Scientist: The target is a bacterial TusA-related sulfurtransferase: MAIHYLDMLGEICPHPLHMAQAKMDKLKSGDVLVIESDFSRSVRNLLAWADKQGYKFDVEEVEKGIWQVKITKC

The starting antibody Fv, numbered sequentially along each chain, is: VH: QVQLQETGGGLVQPGGSMKISCVTSGFTYKFRPMSWVRQSPGKGLEWVAEIIKFINLITTYYAPSVKGRFTVSRDDSQNMVYLQMNNLRAEDTGIYYCAQKKSFKYGMDYWGQGTTVTVSS VL: DIVLTQTPLTLPVSPGQRATISCRASQSLDDFGDIYLNWYQQKPGQPPKLLVHAASKLASGVPARFSGSGSGTDFTLTIHPVEPEDFATYYCQQTTDYPLTFGGGTKLEIK

Structure prediction before any mutation:
Amino acid sequence: MAIHYLDMLGEICPHPLHMAQAKMDKLKSGDVLVIESDFSRSVRNLLAWADKQGYKFDVEEVEKGIWQVKITKC
Amino acid sequence: QVQLQETGGGLVQPGGSMKISCVTSGFTYKFRPMSWVRQSPGKGLEWVAEIIKFINLITTYYAPSVKGRFTVSRDDSQNMVYLQMNNLRAEDTGIYYCAQKKSFKYGMDYWGQGTTVTVSS
Amino acid sequence: DIVLTQTPLTLPVSPGQRATISCRASQSLDDFGDIYLNWYQQKPGQPPKLLVHAASKLASGVPARFSGSGSGTDFTLTIHPVEPEDFATYYCQQTTDYPLTFGGGTKLEIK
């Protein structure tokens, strides 16, 4: 299990989803992508996309207006 | 607002062990990365270790020079970050700073004053 | 590991002049439009102080006479005009990938 990070602070749609897809395509099964975002719409889109892909995910607002999203490639 | 203070430095013999601590005062930022950075006299800065908390995942990273000998850990209930240093060598001598990053890929915007570790026979 | 090479090692300047410090990375520090290069100032007996993050963004409270620029592998910190309080050692740092690494430092000295 390798852990990869994607900093999306200051990123707006549609770039965040494209960035996440590009990163996940390079990962192996069981690898984890952790994303930090300050744009709630991007977080919602990421979770919807991850759910559609069958990936496991967690999300937490770690500071006001900042979210961490954890996505596990299945 | 955030203040960091290192403690626990001192003199230790080669091959010995030492644990140094970093206490955070002020508002707690448990999800911000915490790093240890060292500096020997007349030399530059060397990143040593980092501990990051992502939701329910705690991840640690180490510089190659200390991997297998040093362990970084945290106790969020006491606002403490620790660096356990085993099998110490002369080249481990220096001032050890703890630092907080705004996020895992950003710069270190809060630093402690440092604690000195001296490894000498 | 990403190696950062700073030049010059020592930079003598007079107050009021321009100082230019270079940092060269062994591989690109760009990642999806973000640049993970930071600059720090350190005075004797003090911890480092963050000056610039993301290659060009000034940290809070840093005077406008400091500026960062660059992308890819080549980065510059510029101080213009140099003030007496600016004589210190400057370090670049990359946070693109682990292990995190610093440049060797540039000592800005009074000429």
């Amino acid at each position: 299990m390798a852990i990869h990070y994607l900093d999306m602070l200051g990123e707006i749609c549609p770039h965040p989803l494209h960035m996440a897809q590009a990163k996940m395509d390079k990962l192996k099964s069981g690898d984890v992508l952790v994303i930090e975002s300050d744009f709630s719409r991007s977080v919602r889109n990421l979770l919807a996309w991850a759910d559609k892909q069958g990936y496991k995910f967690d999300v937490e607002e770690v500071e006001k207006g900042i979210w961490q999203v954890k996505i596990t490639k299945c | 607002q955030v203040q960091l203070q290192e403690t626990g430095g001192g003199l230790v013999q080669p091959g010995g062990s030492m644990k140094i601590s970093c206490v955070t005062s002020g508002f707690t930022y448990k999800f911000r990365p915490m790093s240890w950075v060292r500096q020997s006299p007349g030399k530059g800065l060397e990143w040593v270790a980092e501990i990051i908390k992502f939701i329910n995942l705690i991840t640690t990273y180490y510089a190659p020079s200390v991997k297998g000998r040093f362990t970084v850990s945290r106790d969020d209930s006491q606002n403490m970050v620790y660096l356990q240093m085993n099998n110490l060598r002369a080249e481990d001598t220096g001032i050890y700073y703890c630092a907080q990053k705004k996020s895992f890929k950003y710069g270190m915007d809060y630093w402690g004053q440092g604690t000195t570790v001296t490894v000498s026979s | 590991d990403i190696v950062l090479t700073q030049t010059p090692l020592t930079l003598p300047v007079s107050p009021g002049q321009r100082a230019t410090i270079s940092c060269r990375a062994s591989q690109s520090l760009d990642d999806f439009g973000d640049i993970y290069l930071n600059w720090y100032q350190q005075k004797p007996g003090q911890p480092p102080k963050l000056l610039v993050h993301a290659a060009s963004k000034l940290a809070s409270g840093v005077p406008a006479r400091f500026s960062g620029s660059g992308s890819g592998t080549d980065f510059t910190l510029t101080i213009h005009p140099v003030e007496p309080e600016d004589f210190a050692t400057y370090y670049c740092q990359q946070t693109t990938d682990y292990p995190l690494t610093f440049g060797g430092g540039t000592k800005l000295e009074i000429k």

Colleague: Every structure and binding effect here is a computational prediction, not a measurement.

Scientist: Would L:Asp31Glu, in the light chain, be worth keeping?

Colleague: Not especially; predicted binding barely changes, so the starting design stays. The aspartate forms a salt bridge with the target's Lys23, while the longer glutamate's position is uncertain.

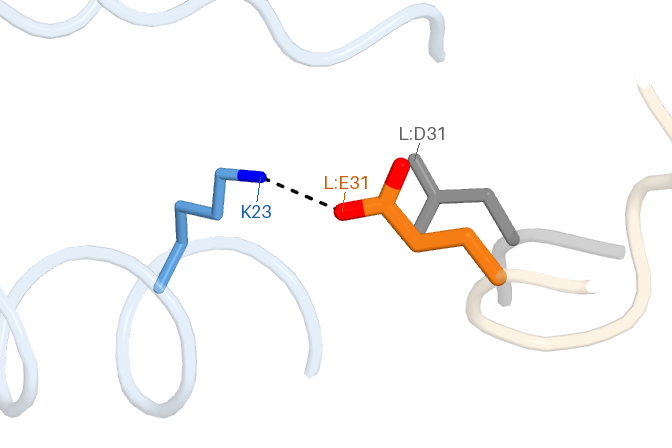
L:Asp31Glu beside Lys23, with the old side chain gray, the new one orange and target residues blue. In every panel, a dashed line is a polar contact in that particular model; the text goes by what most predictions agree on, which may be fewer bonds.

Scientist: Do H:Phe31Tyr and L:Asp34Lys together impair binding?

Colleague: No, predicted binding improves greatly, making this the best design so far. In the first heavy-chain loop, tyrosine keeps phenylalanine's contacts with the target's Glu60 and Val62 and adds a hydrogen bond to Glu60. L:Asp34 sits uncomfortably near the like-charged target Glu11, whereas lysine forms salt bridges with Glu11 and Asp7 and hydrogen-bonds to Leu9's backbone. Both changes make chemical sense, but their shares can't be separated.

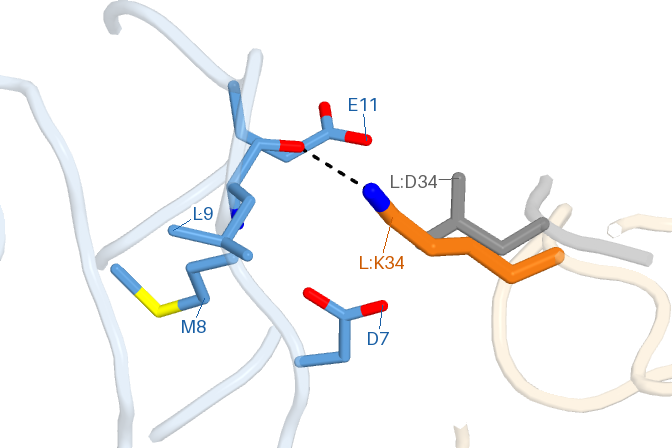
L:Asp34Lys with target Asp7, Met8, Leu9 and Glu11.

Scientist: What's the verdict on adding H:Tyr29Asn and L:Lys34Tyr?

Colleague: Unfavorable: predicted binding is weaker, so both are dropped. H:Asn29 trades ring contact with the target's Glu63 for hydrogen bonds to Glu63 and Val62's backbone. L:Tyr34 only grazes Asp7, giving up the lysine's salt bridges and hydrogen bond. Losing that charge is the likelier cause.

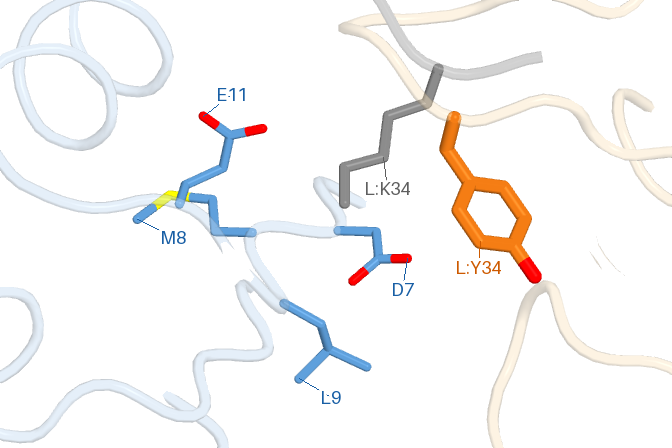
L:Lys34Tyr with target Asp7, Met8, Leu9 and Glu11.

Scientist: Is a variant with H:Arg32Pro and H:Asn56Pro going to bind worse?

Colleague: Yes, worse in the model, and neither stays. Proline removes H:Arg32's salt bridge to the target's Glu63, and neighboring H:Tyr31 loses its hold on Glu60 and Val62. Position 56 only brushes Lys70 either way. The prolines may reshape these loops, and new hydrogen bonds from H:Thr28 and H:Tyr29 evidently don't compensate.

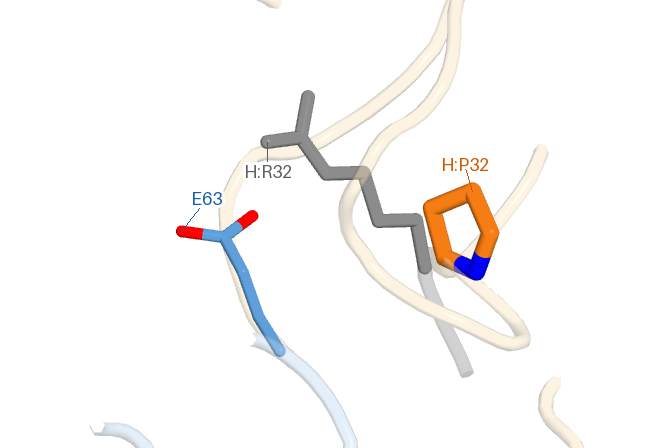
H:Arg32Pro with target Glu63.

Scientist: Do H:Leu57Asp and L:Asp31Glu compromise recognition?

Colleague: No, predicted recognition improves, giving a new best design so far. L:Glu31 here maintains the salt bridge to the target's Lys23. In the second heavy-chain loop, H:Asp57 gives up leucine's contact with Ile3 and lightly touches Met1 and Lys70, while H:Phe54 and H:Ile55 settle against Lys70. The glutamate alone was neutral earlier, which points toward the aspartate, though its own contacts explain little.

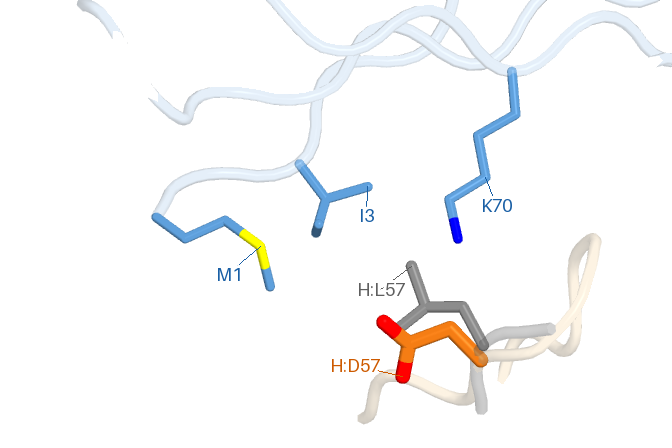
H:Leu57Asp with target Met1, Ile3 and Lys70.

Scientist: Tell me whether H:Ile55Val with H:Phe104Tyr raises binding.

Colleague: It doesn't; it sharply lowers predicted binding, so we keep neither. H:Ile55 lies across the target's strand residues Asp58, Val59, Glu60, Gln68 and Lys70. The smaller valine keeps the backbone hydrogen bonds but loses packing against Val59 and Lys70. In the third heavy-chain loop, H:Phe104 contacts Tyr5, Val34 and Glu36, while tyrosine retains only Tyr5. Either loss could matter.

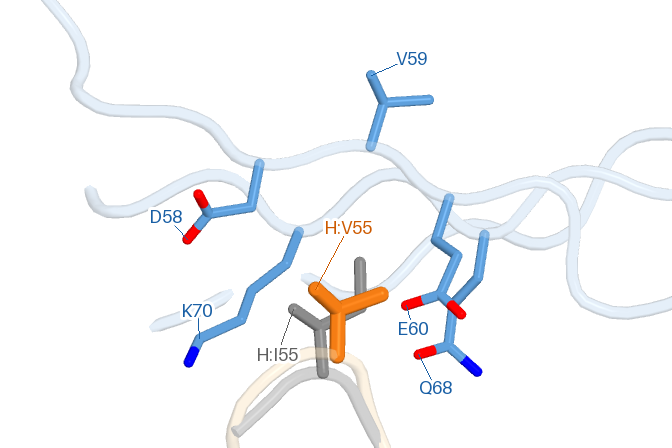
H:Ile55Val with target Asp58, Val59, Glu60, Gln68 and Lys70.

Scientist: Would H:Asn56Leu be worth adopting?

Colleague: No, predicted binding declines steeply. Asparagine only skims the target's Lys70 and leucine makes no lasting contact, so direct contacts don't explain it. Elsewhere, H:Ile52 and H:Tyr61 lose packing against Tyr5, and H:Ser103 loses its hydrogen bond to Glu36. Perhaps asparagine supports the loop's shape.

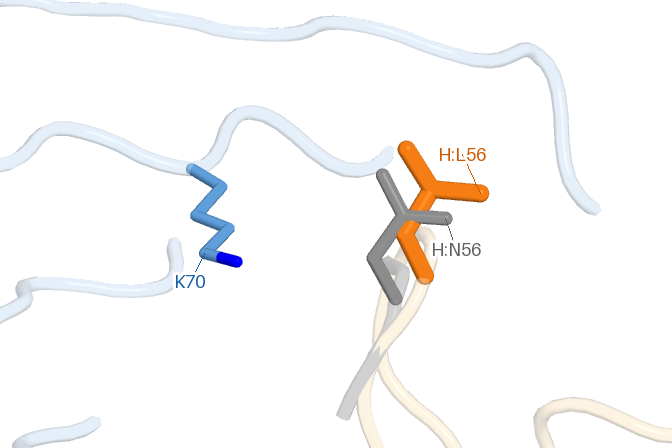
H:Asn56Leu with target Lys70.

Scientist: Does H:Phe54Ile impair binding?

Colleague: No, it improves predicted binding and joins the best design so far. Both side chains touch the target's Ile3 and Val34, but isoleucine contacts Gln68 in place of Lys70. H:Tyr29 also gains contact with Glu63. A compact, branched hydrophobe seems to fit these strands better than a ring.

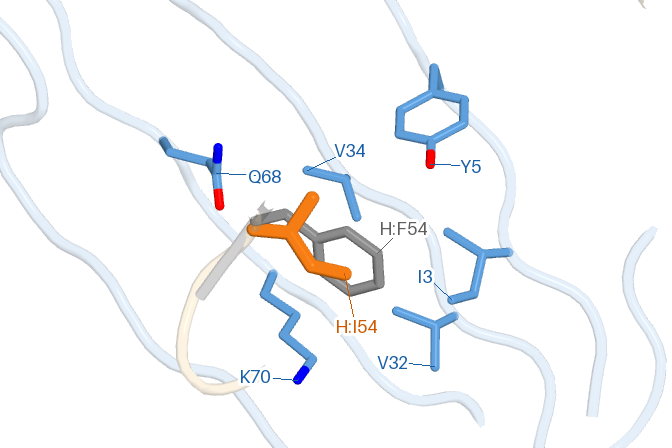
H:Phe54Ile with target Ile3, Tyr5, Val32, Val34, Gln68 and Lys70.

Scientist: What's the verdict on H:Tyr29Trp with L:Tyr98Phe?

Colleague: Indifferent: no real change is predicted, so neither is carried forward. Tryptophan loses tyrosine's contact with the target's Glu63, which H:Thr28 picks up. L:98 hardly reaches Tyr5, with or without its hydroxyl. Both positions appear peripheral.

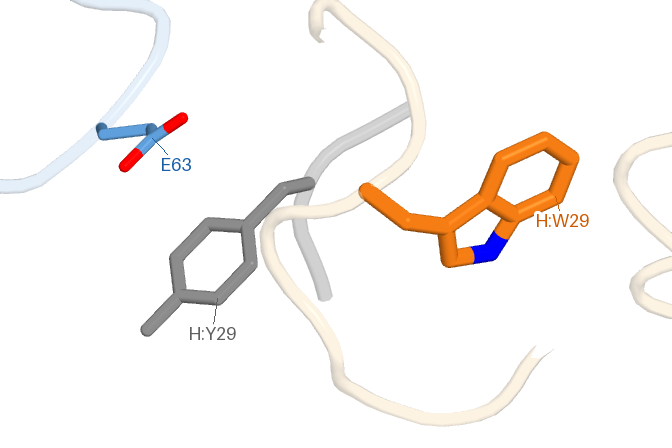
H:Tyr29Trp with target Glu63.

Scientist: Is the H:Ile55Phe variant going to bind worse?

Colleague: Yes, far worse by prediction, so isoleucine stays. Phenylalanine touches the same target residues, but the backbone hydrogen bond to Lys70 disappears, and H:Ile54 comes away from Ile3 and Gln68. The bulkier ring probably displaces the loop.

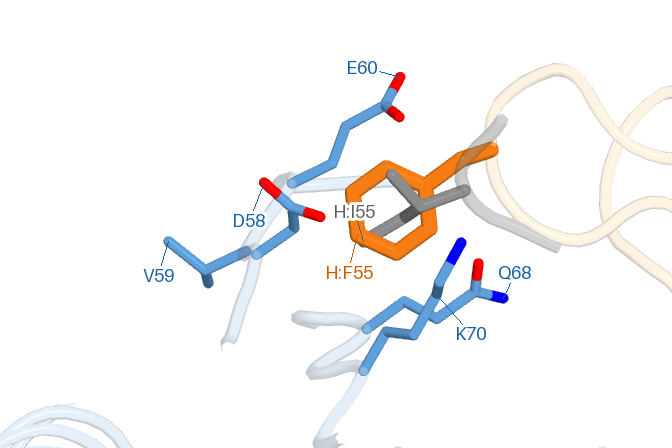
H:Ile55Phe with target Asp58, Val59, Glu60, Gln68 and Lys70.

Scientist: Do H:Tyr31Ile and L:Lys34Trp compromise recognition?

Colleague: Yes, predicted recognition suffers, and both are discarded. H:Ile31 contacts the target's Val62 and Glu63 but loses the hydrogen bond to Glu60. L:Trp34 rests against Glu11, His15 and Met19, without lysine's salt bridges. Nonpolar contact seems a poor substitute for polar partners at these acidic sites, though either change could be responsible.

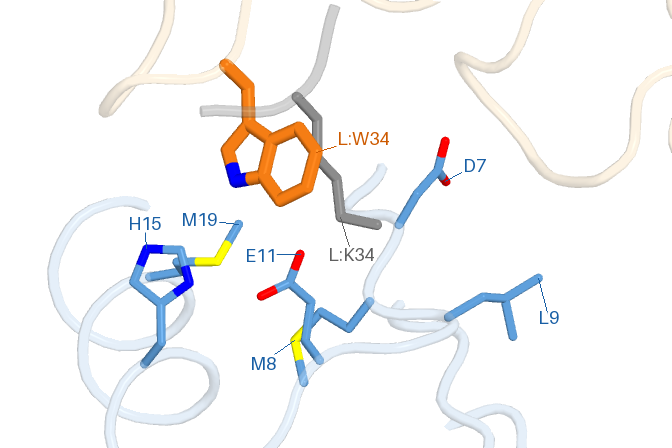
L:Lys34Trp with target Asp7, Met8, Leu9, Glu11, His15 and Met19.

Scientist: Say whether H:Tyr31Arg raises binding.

Colleague: It doesn't; it lowers predicted binding, so tyrosine stays. Arginine forms a salt bridge with the target's Glu60 and still touches Val62, but loses the ring's packing against Glu60. H:Ile55 also loses its backbone bond to Lys70. This site seems to reward a ring and hydrogen bond together over charge.

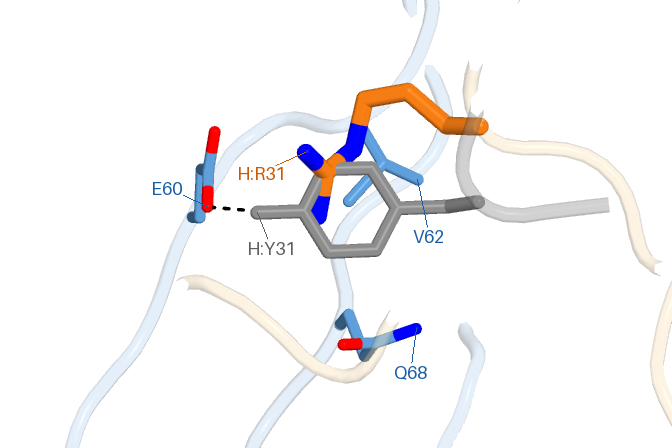
H:Tyr31Arg with target Glu60, Val62 and Gln68.

Scientist: If H:Ile55Lys were adopted, would it be worth keeping?

Colleague: No, computed binding falls heavily. Lysine forms a salt bridge with the target's Asp58 but abandons Val59, Glu60, Gln68 and Lys70, including the backbone hydrogen bonds. Taken with valine and phenylalanine, this suggests that isoleucine's particular shape holds the loop in place.

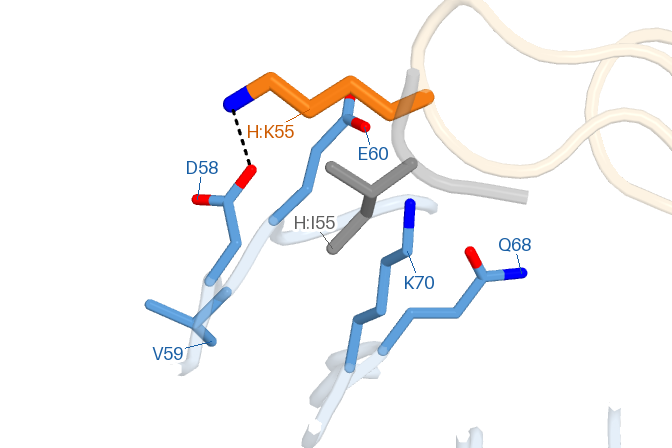
H:Ile55Lys with target Asp58, Val59, Glu60, Gln68 and Lys70.

Scientist: Does H:Tyr29Asn alone impair binding?

Colleague: No, predicted binding is left intact, though without a gain it isn't adopted. A hydrogen bond to the target's Glu63 replaces ring contact with it. That tolerance supports blaming L:Lys34Tyr for the earlier paired loss, although the surrounding design now differs.

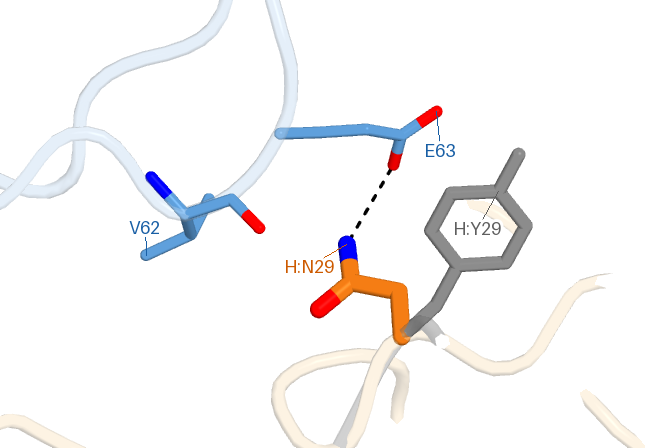
H:Tyr29Asn with target Val62 and Glu63.

Scientist: What's the verdict on H:Phe104Arg?

Colleague: Unfavorable: weaker predicted binding, so phenylalanine remains. Arginine keeps contact with the target's Tyr5 but loses Val34 and Glu36, forming no salt bridge with the latter. H:Thr59 and H:Tyr61 also lose hydrogen bonds to Tyr5. As tyrosine loses the same packing, this spot probably prefers a nonpolar ring.

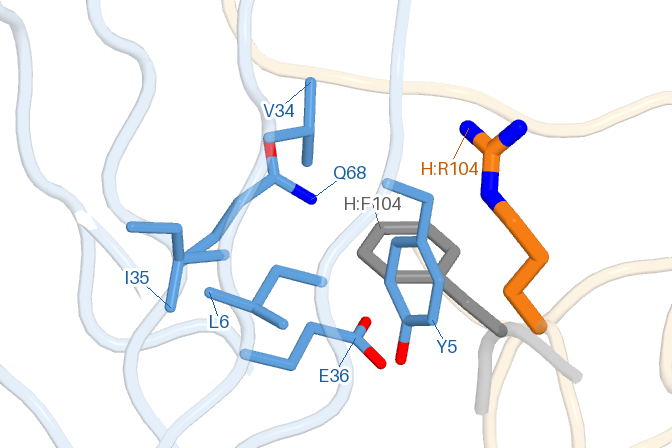
H:Phe104Arg with target Tyr5, Leu6, Val34, Ile35, Glu36 and Gln68.

Scientist: Is a variant with H:Arg32Gly and H:Ile52Pro going to bind worse?

Colleague: Yes, worse in the model, so both are set aside. Glycine offers the target's Glu63 a backbone hydrogen bond instead of a salt bridge, and proline scarcely reaches Tyr5, which isoleucine presses against. H:Tyr31 loses Glu60 too, as it does with H:Arg32Pro. Arginine may help position its neighbor, but neither pair isolates it.

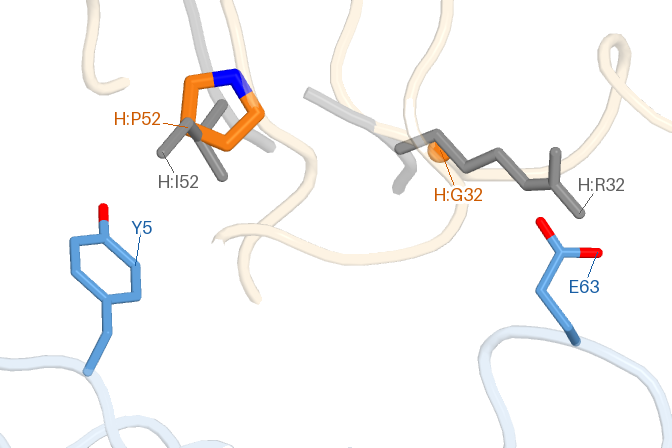
H:Arg32Gly and H:Ile52Pro with target Tyr5 and Glu63.

Scientist: Which design comes out best overall?

Colleague: The one carrying H:Phe31Tyr, H:Phe54Ile, H:Leu57Asp, L:Asp31Glu and L:Asp34Lys. It has a confidently modelled interface and is predicted to bind far better than the start: VH: QVQLQETGGGLVQPGGSMKISCVTSGFTYKYRPMSWVRQSPGKGLEWVAEIIKIINDITTYYAPSVKGRFTVSRDDSQNMVYLQMNNLRAEDTGIYYCAQKKSFKYGMDYWGQGTTVTVSS VL: DIVLTQTPLTLPVSPGQRATISCRASQSLDEFGKIYLNWYQQKPGQPPKLLVHAASKLASGVPARFSGSGSGTDFTLTIHPVEPEDFATYYCQQTTDYPLTFGGGTKLEIK

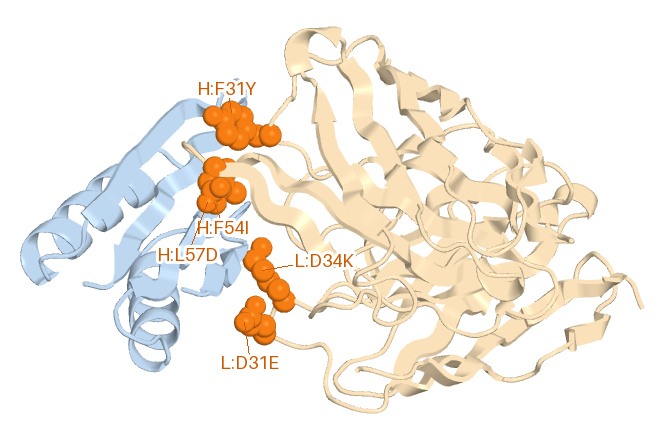
The whole final complex, with the target pale blue, the binder pale orange and side chains that differ from the start as orange spheres.

Scientist: So what does this target want from a binder?

Colleague: The predictions favor closely fitting hydrophobes on its strands: H:Ile55 across Asp58 to Glu60, Gln68 and Lys70, H:Ile54 against Ile3 and Val34, and H:Phe104 and H:Ile52 against Tyr5. Around them, they favor matched polar partners: L:Lys34 for Asp7 and Glu11, H:Tyr31 for Glu60, H:Arg32 for Glu63, and an acid at L:31 for Lys23. H:Asn56 is worth preserving despite its slight contact, while H:29 is tolerant.

They argue against an acid or aromatic at L:34, resizing H:Ile55, and prolines at the loop positions tried. They also warn against trading good packing for charge, since new salt bridges at H:31 and H:55 both come with weaker predicted binding.